Engineer: The target is a bacterial DUF937 domain-containing protein, with this sequence: MDWMQIIKIGAEYIQNNDDESTTGIDVENITQALQGVLGGEGGSIDITSLIAKAQSGGLMEIVSSWIGSGENAPIDPDTVTQLVSNDKVQQLAQQLGISQESAKKALADALPAVVDQATNEDPSLAEQLLSQVGGLQGAMDMIKKLF

The starting design is a 77-residue helical minibinder: SEEEENDRRFREFMRRSAELVRRYSRGDMEGKRELKRVYEDGVEYMRERGLARDLAAFVNFTLMGLLEAREILRRRQ

What is the site like?

Analyst: It is mostly helical, with many hydrophobic side chains and a small loop at target G68, S69 and G70. Every structure and every change in binding discussed here is a prediction, with no measurement behind it.

Engineer: Each mutant is built on and compared with the baseline, the best binder so far. How does E68D/R70K do in helix 3?

Analyst: The starting design has no reliable placement on the target, so its residues have no known partners. This mutant ranks about the same and is also unplaced. Both swaps preserve charge, so they may alter little.

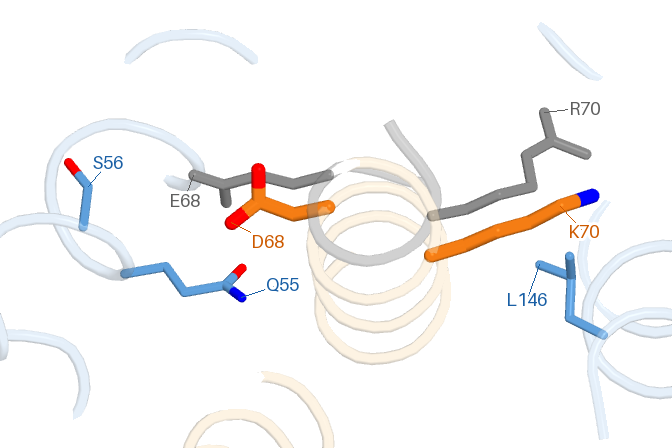
E68D/R70K is shown with old side chains in gray, new ones in orange, and target Q55, S56 and L146 in blue. Throughout, dashed lines are the polar contacts of just the one model drawn; some don't hold up in repeat predictions, and the text doesn't count them.

Engineer: What about D54E/E68R, in the same helix?

Analyst: Neither acid has defined contacts. The ranking is essentially unchanged. Lengthening one side chain and reversing the other's charge leaves the docking uncertain.

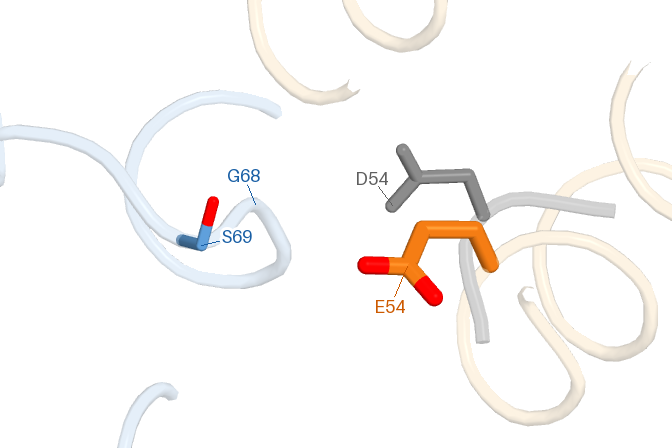
D54E is shown with target G68 and S69.

Engineer: And Y39F/R53T, in helices 2 and 3?

Analyst: The old residues' partners are unknown. The mutant ranks level with the baseline and is not kept. It does settle into a pose, with F39 against target M140, I143 and F147 and T53 grazing target I67, but those contacts bring no predicted gain.

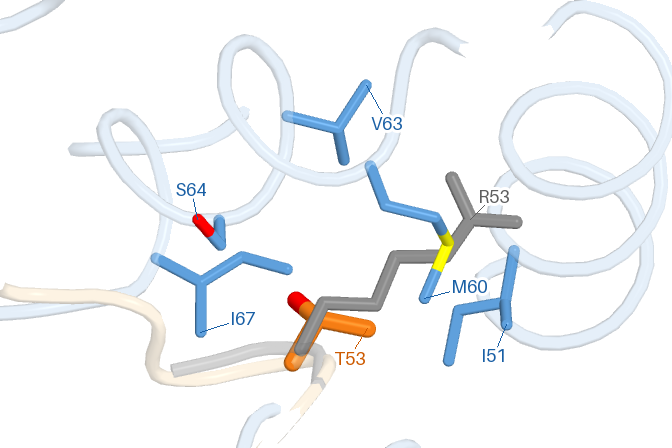
R53T is overlaid with target I51, M60, V63, S64 and I67.

Engineer: What does L35V/L55G do?

Analyst: These leucines, in helices 2 and 3, have no assignable contacts. The result is a predicted loss, with no dependable pose. Glycine may destabilize its helix, though the swaps cannot be separated.

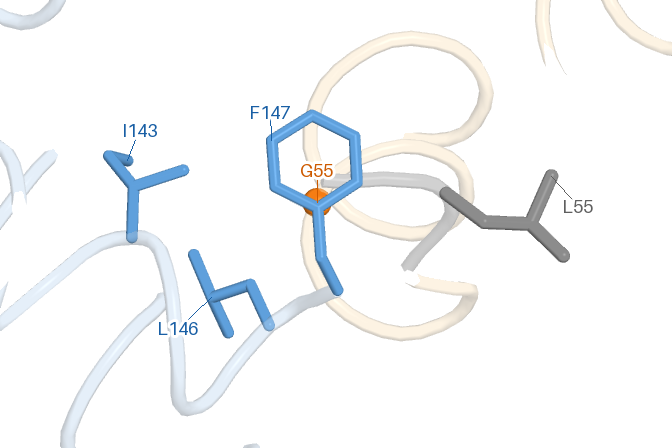
L55G is overlaid with target I143, L146 and F147.

Engineer: How about K32P/L55F?

Analyst: K32 in helix 2, like L55, has no established partner. This one ranks lower and remains unplaced. Proline could disrupt the helix, but there are no contacts to confirm a cause.

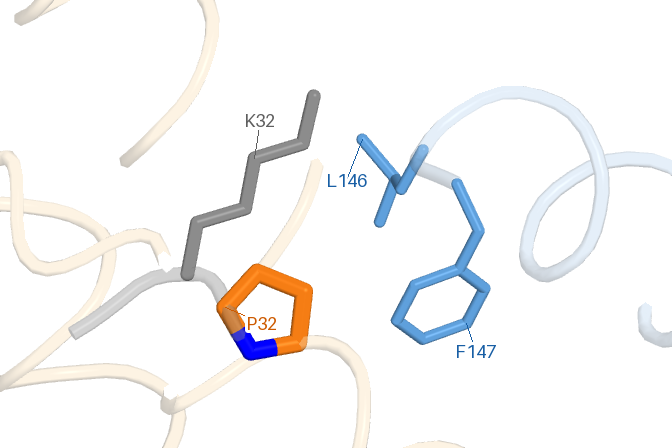
K32P is shown with target L146 and F147.

Engineer: What happens with E68K/R70A?

Analyst: Both helix 3 positions start without defined contacts. There is no real change by the score, so the baseline stays. A pose emerges in which K68 brushes target Q55 and S56 and A70 touches nothing consistently, probably too little to matter.

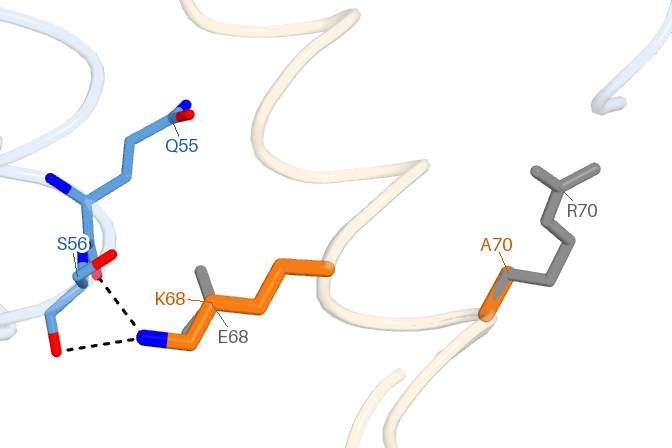
E68K/R70A is overlaid with target Q55 and S56.

Engineer: And L35I/T62R, in helices 2 and 3?

Analyst: Neither old residue has a known partner. The mutant is inferior by the score. Its placement is unresolved, so contacts cannot explain why.

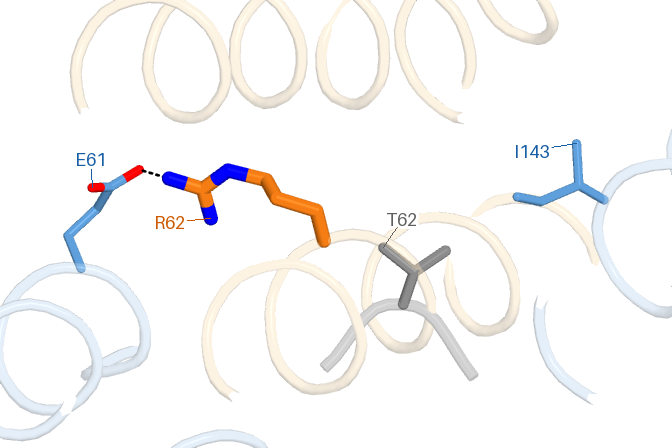
T62R is shown with target E61 and I143.

Engineer: What about N60F?

Analyst: N60, in helix 3, has no assignable contacts. The mutant ranks far better and becomes the baseline. The binder now has a clear pose, with F60 against target I51, L129 and L130. An aromatic ring probably anchors it in this hydrophobic patch, where a polar asparagine would be costly to bury.

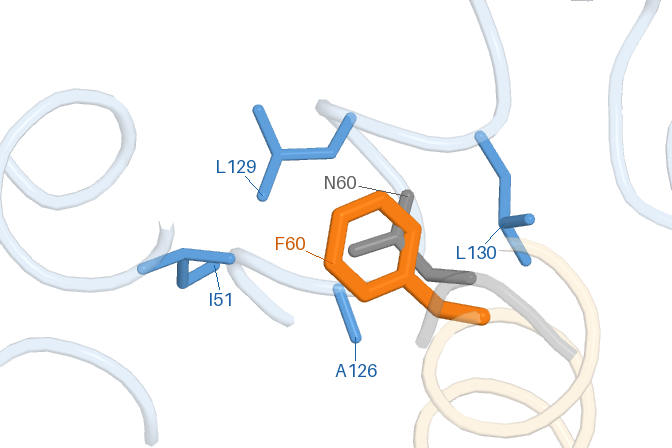
N60F is shown with target I51, A126, L129 and L130.

Engineer: With F60 in place, how does K32E/R70M fare?

Analyst: K32 rests on target F147 and R70 on target L146. There is a large predicted loss, and the pose becomes uncertain. Removing two positive charges and adding a negative one near the target's C-terminus may be unfavorable, but neither swap can be blamed alone.

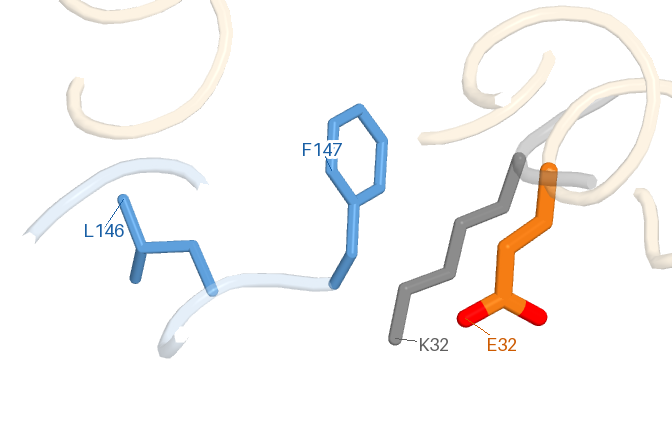
K32E is overlaid with target L146 and F147.

Engineer: What comes of M14L/F61M?

Analyst: M14 in helix 1 touches target S64, and F61 in helix 3 touches target M60 and S64. The mutant roughly ties with the baseline and is not kept. Both new residues retain those partners, suggesting that other hydrophobic side chains can serve here.

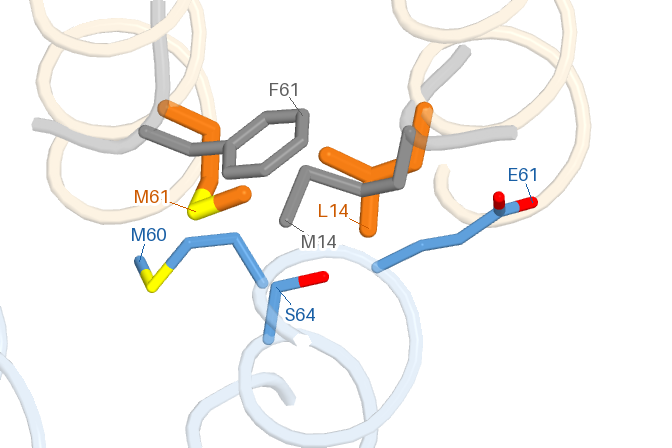
M14L/F61M is shown with target M60, E61 and S64.

Engineer: And R47H, in helix 2?

Analyst: R47 lies against target M140. The ranking hardly moves, so R47 stays. H47 makes no lasting contact, binder V43 loses target M140, and binder R15 loses target E61, while binder R53 gains packing against target T119. The arginine's contact therefore seems dispensable.

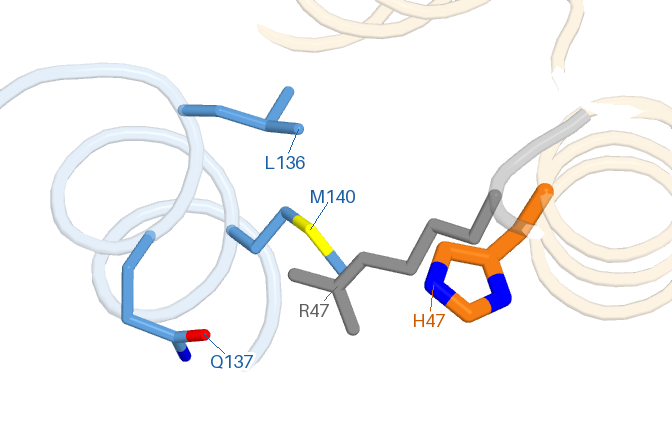
R47H is shown with target L136, Q137 and M140.

Engineer: What does V43N/D54P do?

Analyst: V43 in helix 2 meets target M140, while D54 in helix 3 hydrogen-bonds to target S69, including its backbone. The mutant ranks far lower and has no reliable pose. Asparagine puts a polar group at a hydrophobic contact, and proline gives up the hydrogen-bonding side chain and may distort the helix. Either could be responsible.

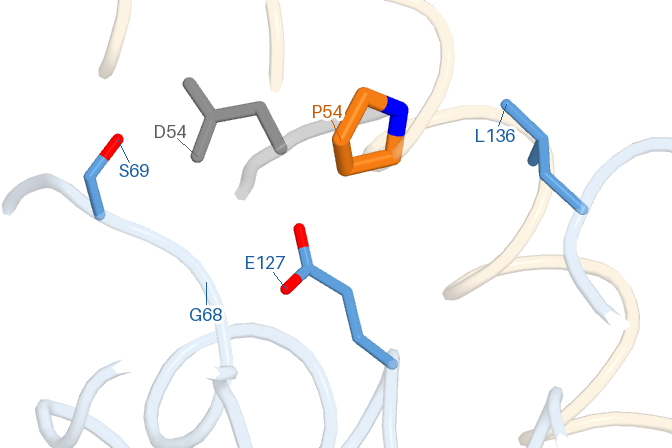
D54P is overlaid with target G68, S69, E127 and L136.

Engineer: How about R53T by itself?

Analyst: R53 forms a salt bridge with target D116, hydrogen-bonds to target T119, N120 and the I67 backbone, and also leans on N120. The mutant is far inferior by the score, and its placement is no longer clear. Threonine is probably too short to reach that network, and it lacks the charge. The same swap may have been harmless alongside Y39F because the starting design had no settled interface to lose.

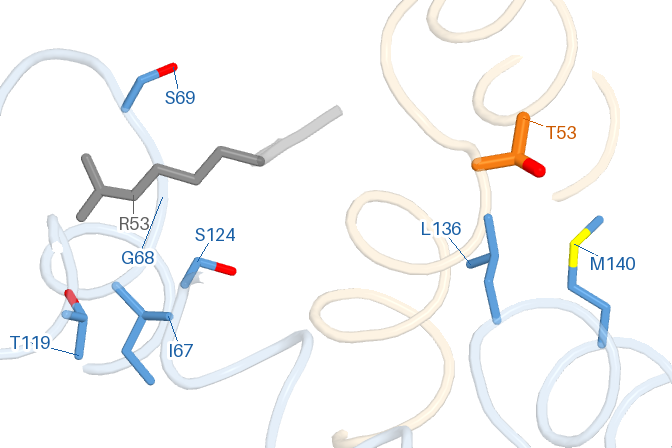
R53T is overlaid with target residues including I67, G68, S69 and T119.

Engineer: What happens with L67Y/R70K?

Analyst: Both helix 3 residues touch target L146. There is neither a predicted gain nor a loss to speak of, and the baseline stands. Both replacements keep that contact and Y67 also reaches target M142, but the extra packing apparently adds little.

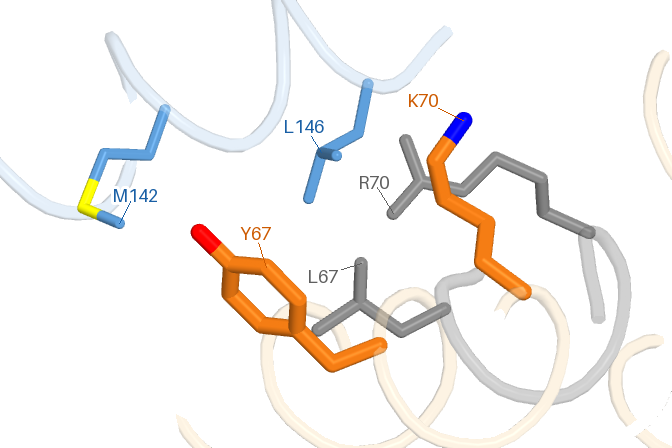
L67Y/R70K is shown with target M142 and L146.

Engineer: And A57Y/R70E, in that helix too?

Analyst: A57 skims target I67, G68 and A126, and R70 rests on target L146. This is a large predicted gain, and both swaps enter the baseline. Y57 fits against target I67, T119, A126 and L129, while E70 keeps target L146. Binder R11 gains contacts with target G70 and the S69 backbone, and binder R22 forms a salt bridge with target E61. Binder D7 loses target G70, and binder R53 loses its hydrogen bond to target N120.

The ring plausibly fills space that alanine leaves empty, although the charge reversal could contribute. Position 70 evidently need not be positive, which casts more suspicion on K32E in the earlier pair.

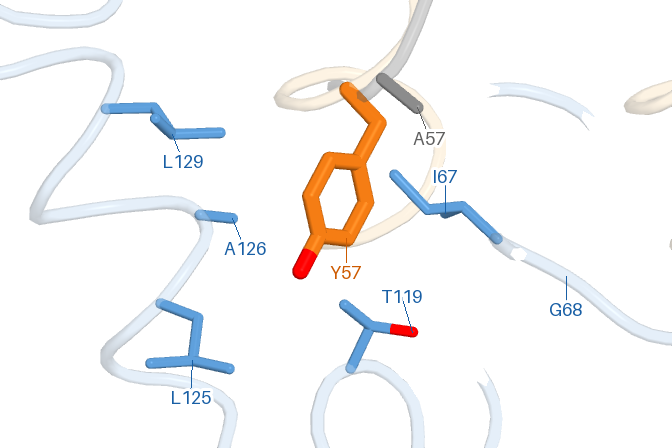
A57Y is shown with target I67, G68, T119, L125, A126 and L129.

Engineer: On that baseline, what about V38T/F61A?

Analyst: V38 in helix 2 has no persistent target contact, while F61 now touches target I51, M60, S64 and I67. The mutant ranks higher, and both swaps carry forward. T38 stays off the interface, and the A61 backbone hydrogen-bonds to target Q55. Binder D7 gains hydrogen bonds to the backbone of target S69 and G70, binder R11 trades those two partners for target S64, and binder R22 loses its salt bridge. A smaller residue beside Y57 and F60 may let the helix seat better, but an effect of V38T cannot be excluded.

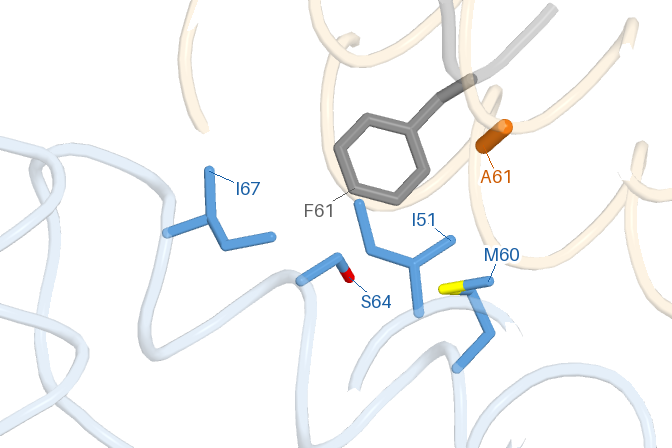
F61A is shown with target I51, M60, S64 and I67.

Engineer: How does Y57F/F60T do?

Analyst: Y57 contacts target I67, T119, A126 and L129, and F60 contacts target T48, I51, L129 and L130. The mutant ranks worse and is dropped. F57 loses only target L129, whereas T60 keeps only that residue, and binder E70 leaves target L146. Lost hydrophobic packing at position 60 is the likelier cause, consistent with N60F, though the tyrosine hydroxyl may matter too.

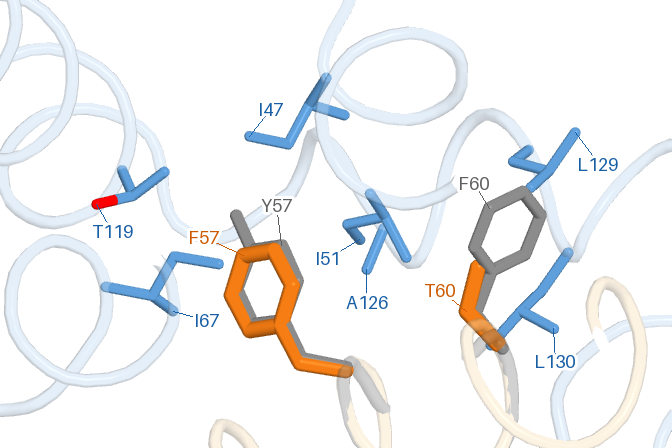
Y57F/F60T is shown with target I47, I51, I67, T119, A126, L129 and L130.

Engineer: Which design is best overall?

Analyst: The one carrying V38T/A57Y/N60F/F61A/R70E ranks far better than the start and has a confidently predicted interface. Its sequence is: SEEEENDRRFREFMRRSAELVRRYSRGDMEGKRELKRTYEDGVEYMRERGLARDLAYFVFATLMGLLEAEEILRRRQ

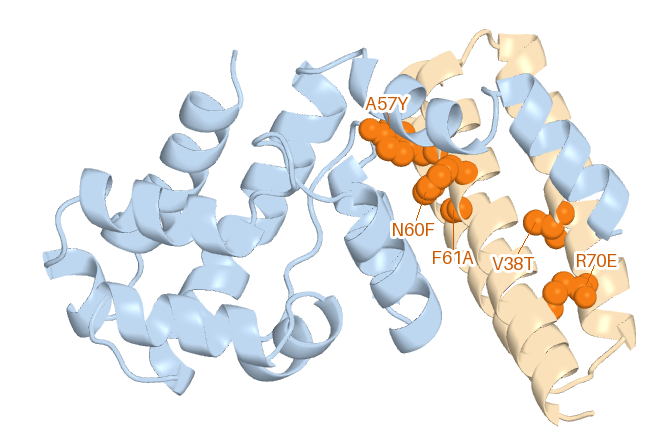
The final complex has the target in pale blue and the binder in pale orange, with side chains that differ from the start as orange spheres.

Engineer: So what does this target want from a binder?

Analyst: The predictions favor aromatic residues on helix 3. The clearest case is phenylalanine at 60, against target I51, L129 and L130. Tyrosine at 57, against target I67, T119, A126 and L129, and alanine at 61 are also favored, though each arrives with a second swap. Binder Y39, V43, V59, L63 and L66 cover the hydrophobic stretch around target M140, I143 and F147. On the polar side, the predictions favor arginine at 53, long enough to reach the target I67 backbone.

Binder positions 14, 47, 67 and 70 appear more tolerant, and extra contacts alone do not ensure a predicted gain. The predictions argue against small polar residues at 60 and against shortening R53 to threonine. Less certainly, since the evidence comes from paired swaps, they favor keeping K32, L35, D54, T62 and a hydrophobic residue at 43, and leaving proline and glycine out of helical positions at the interface.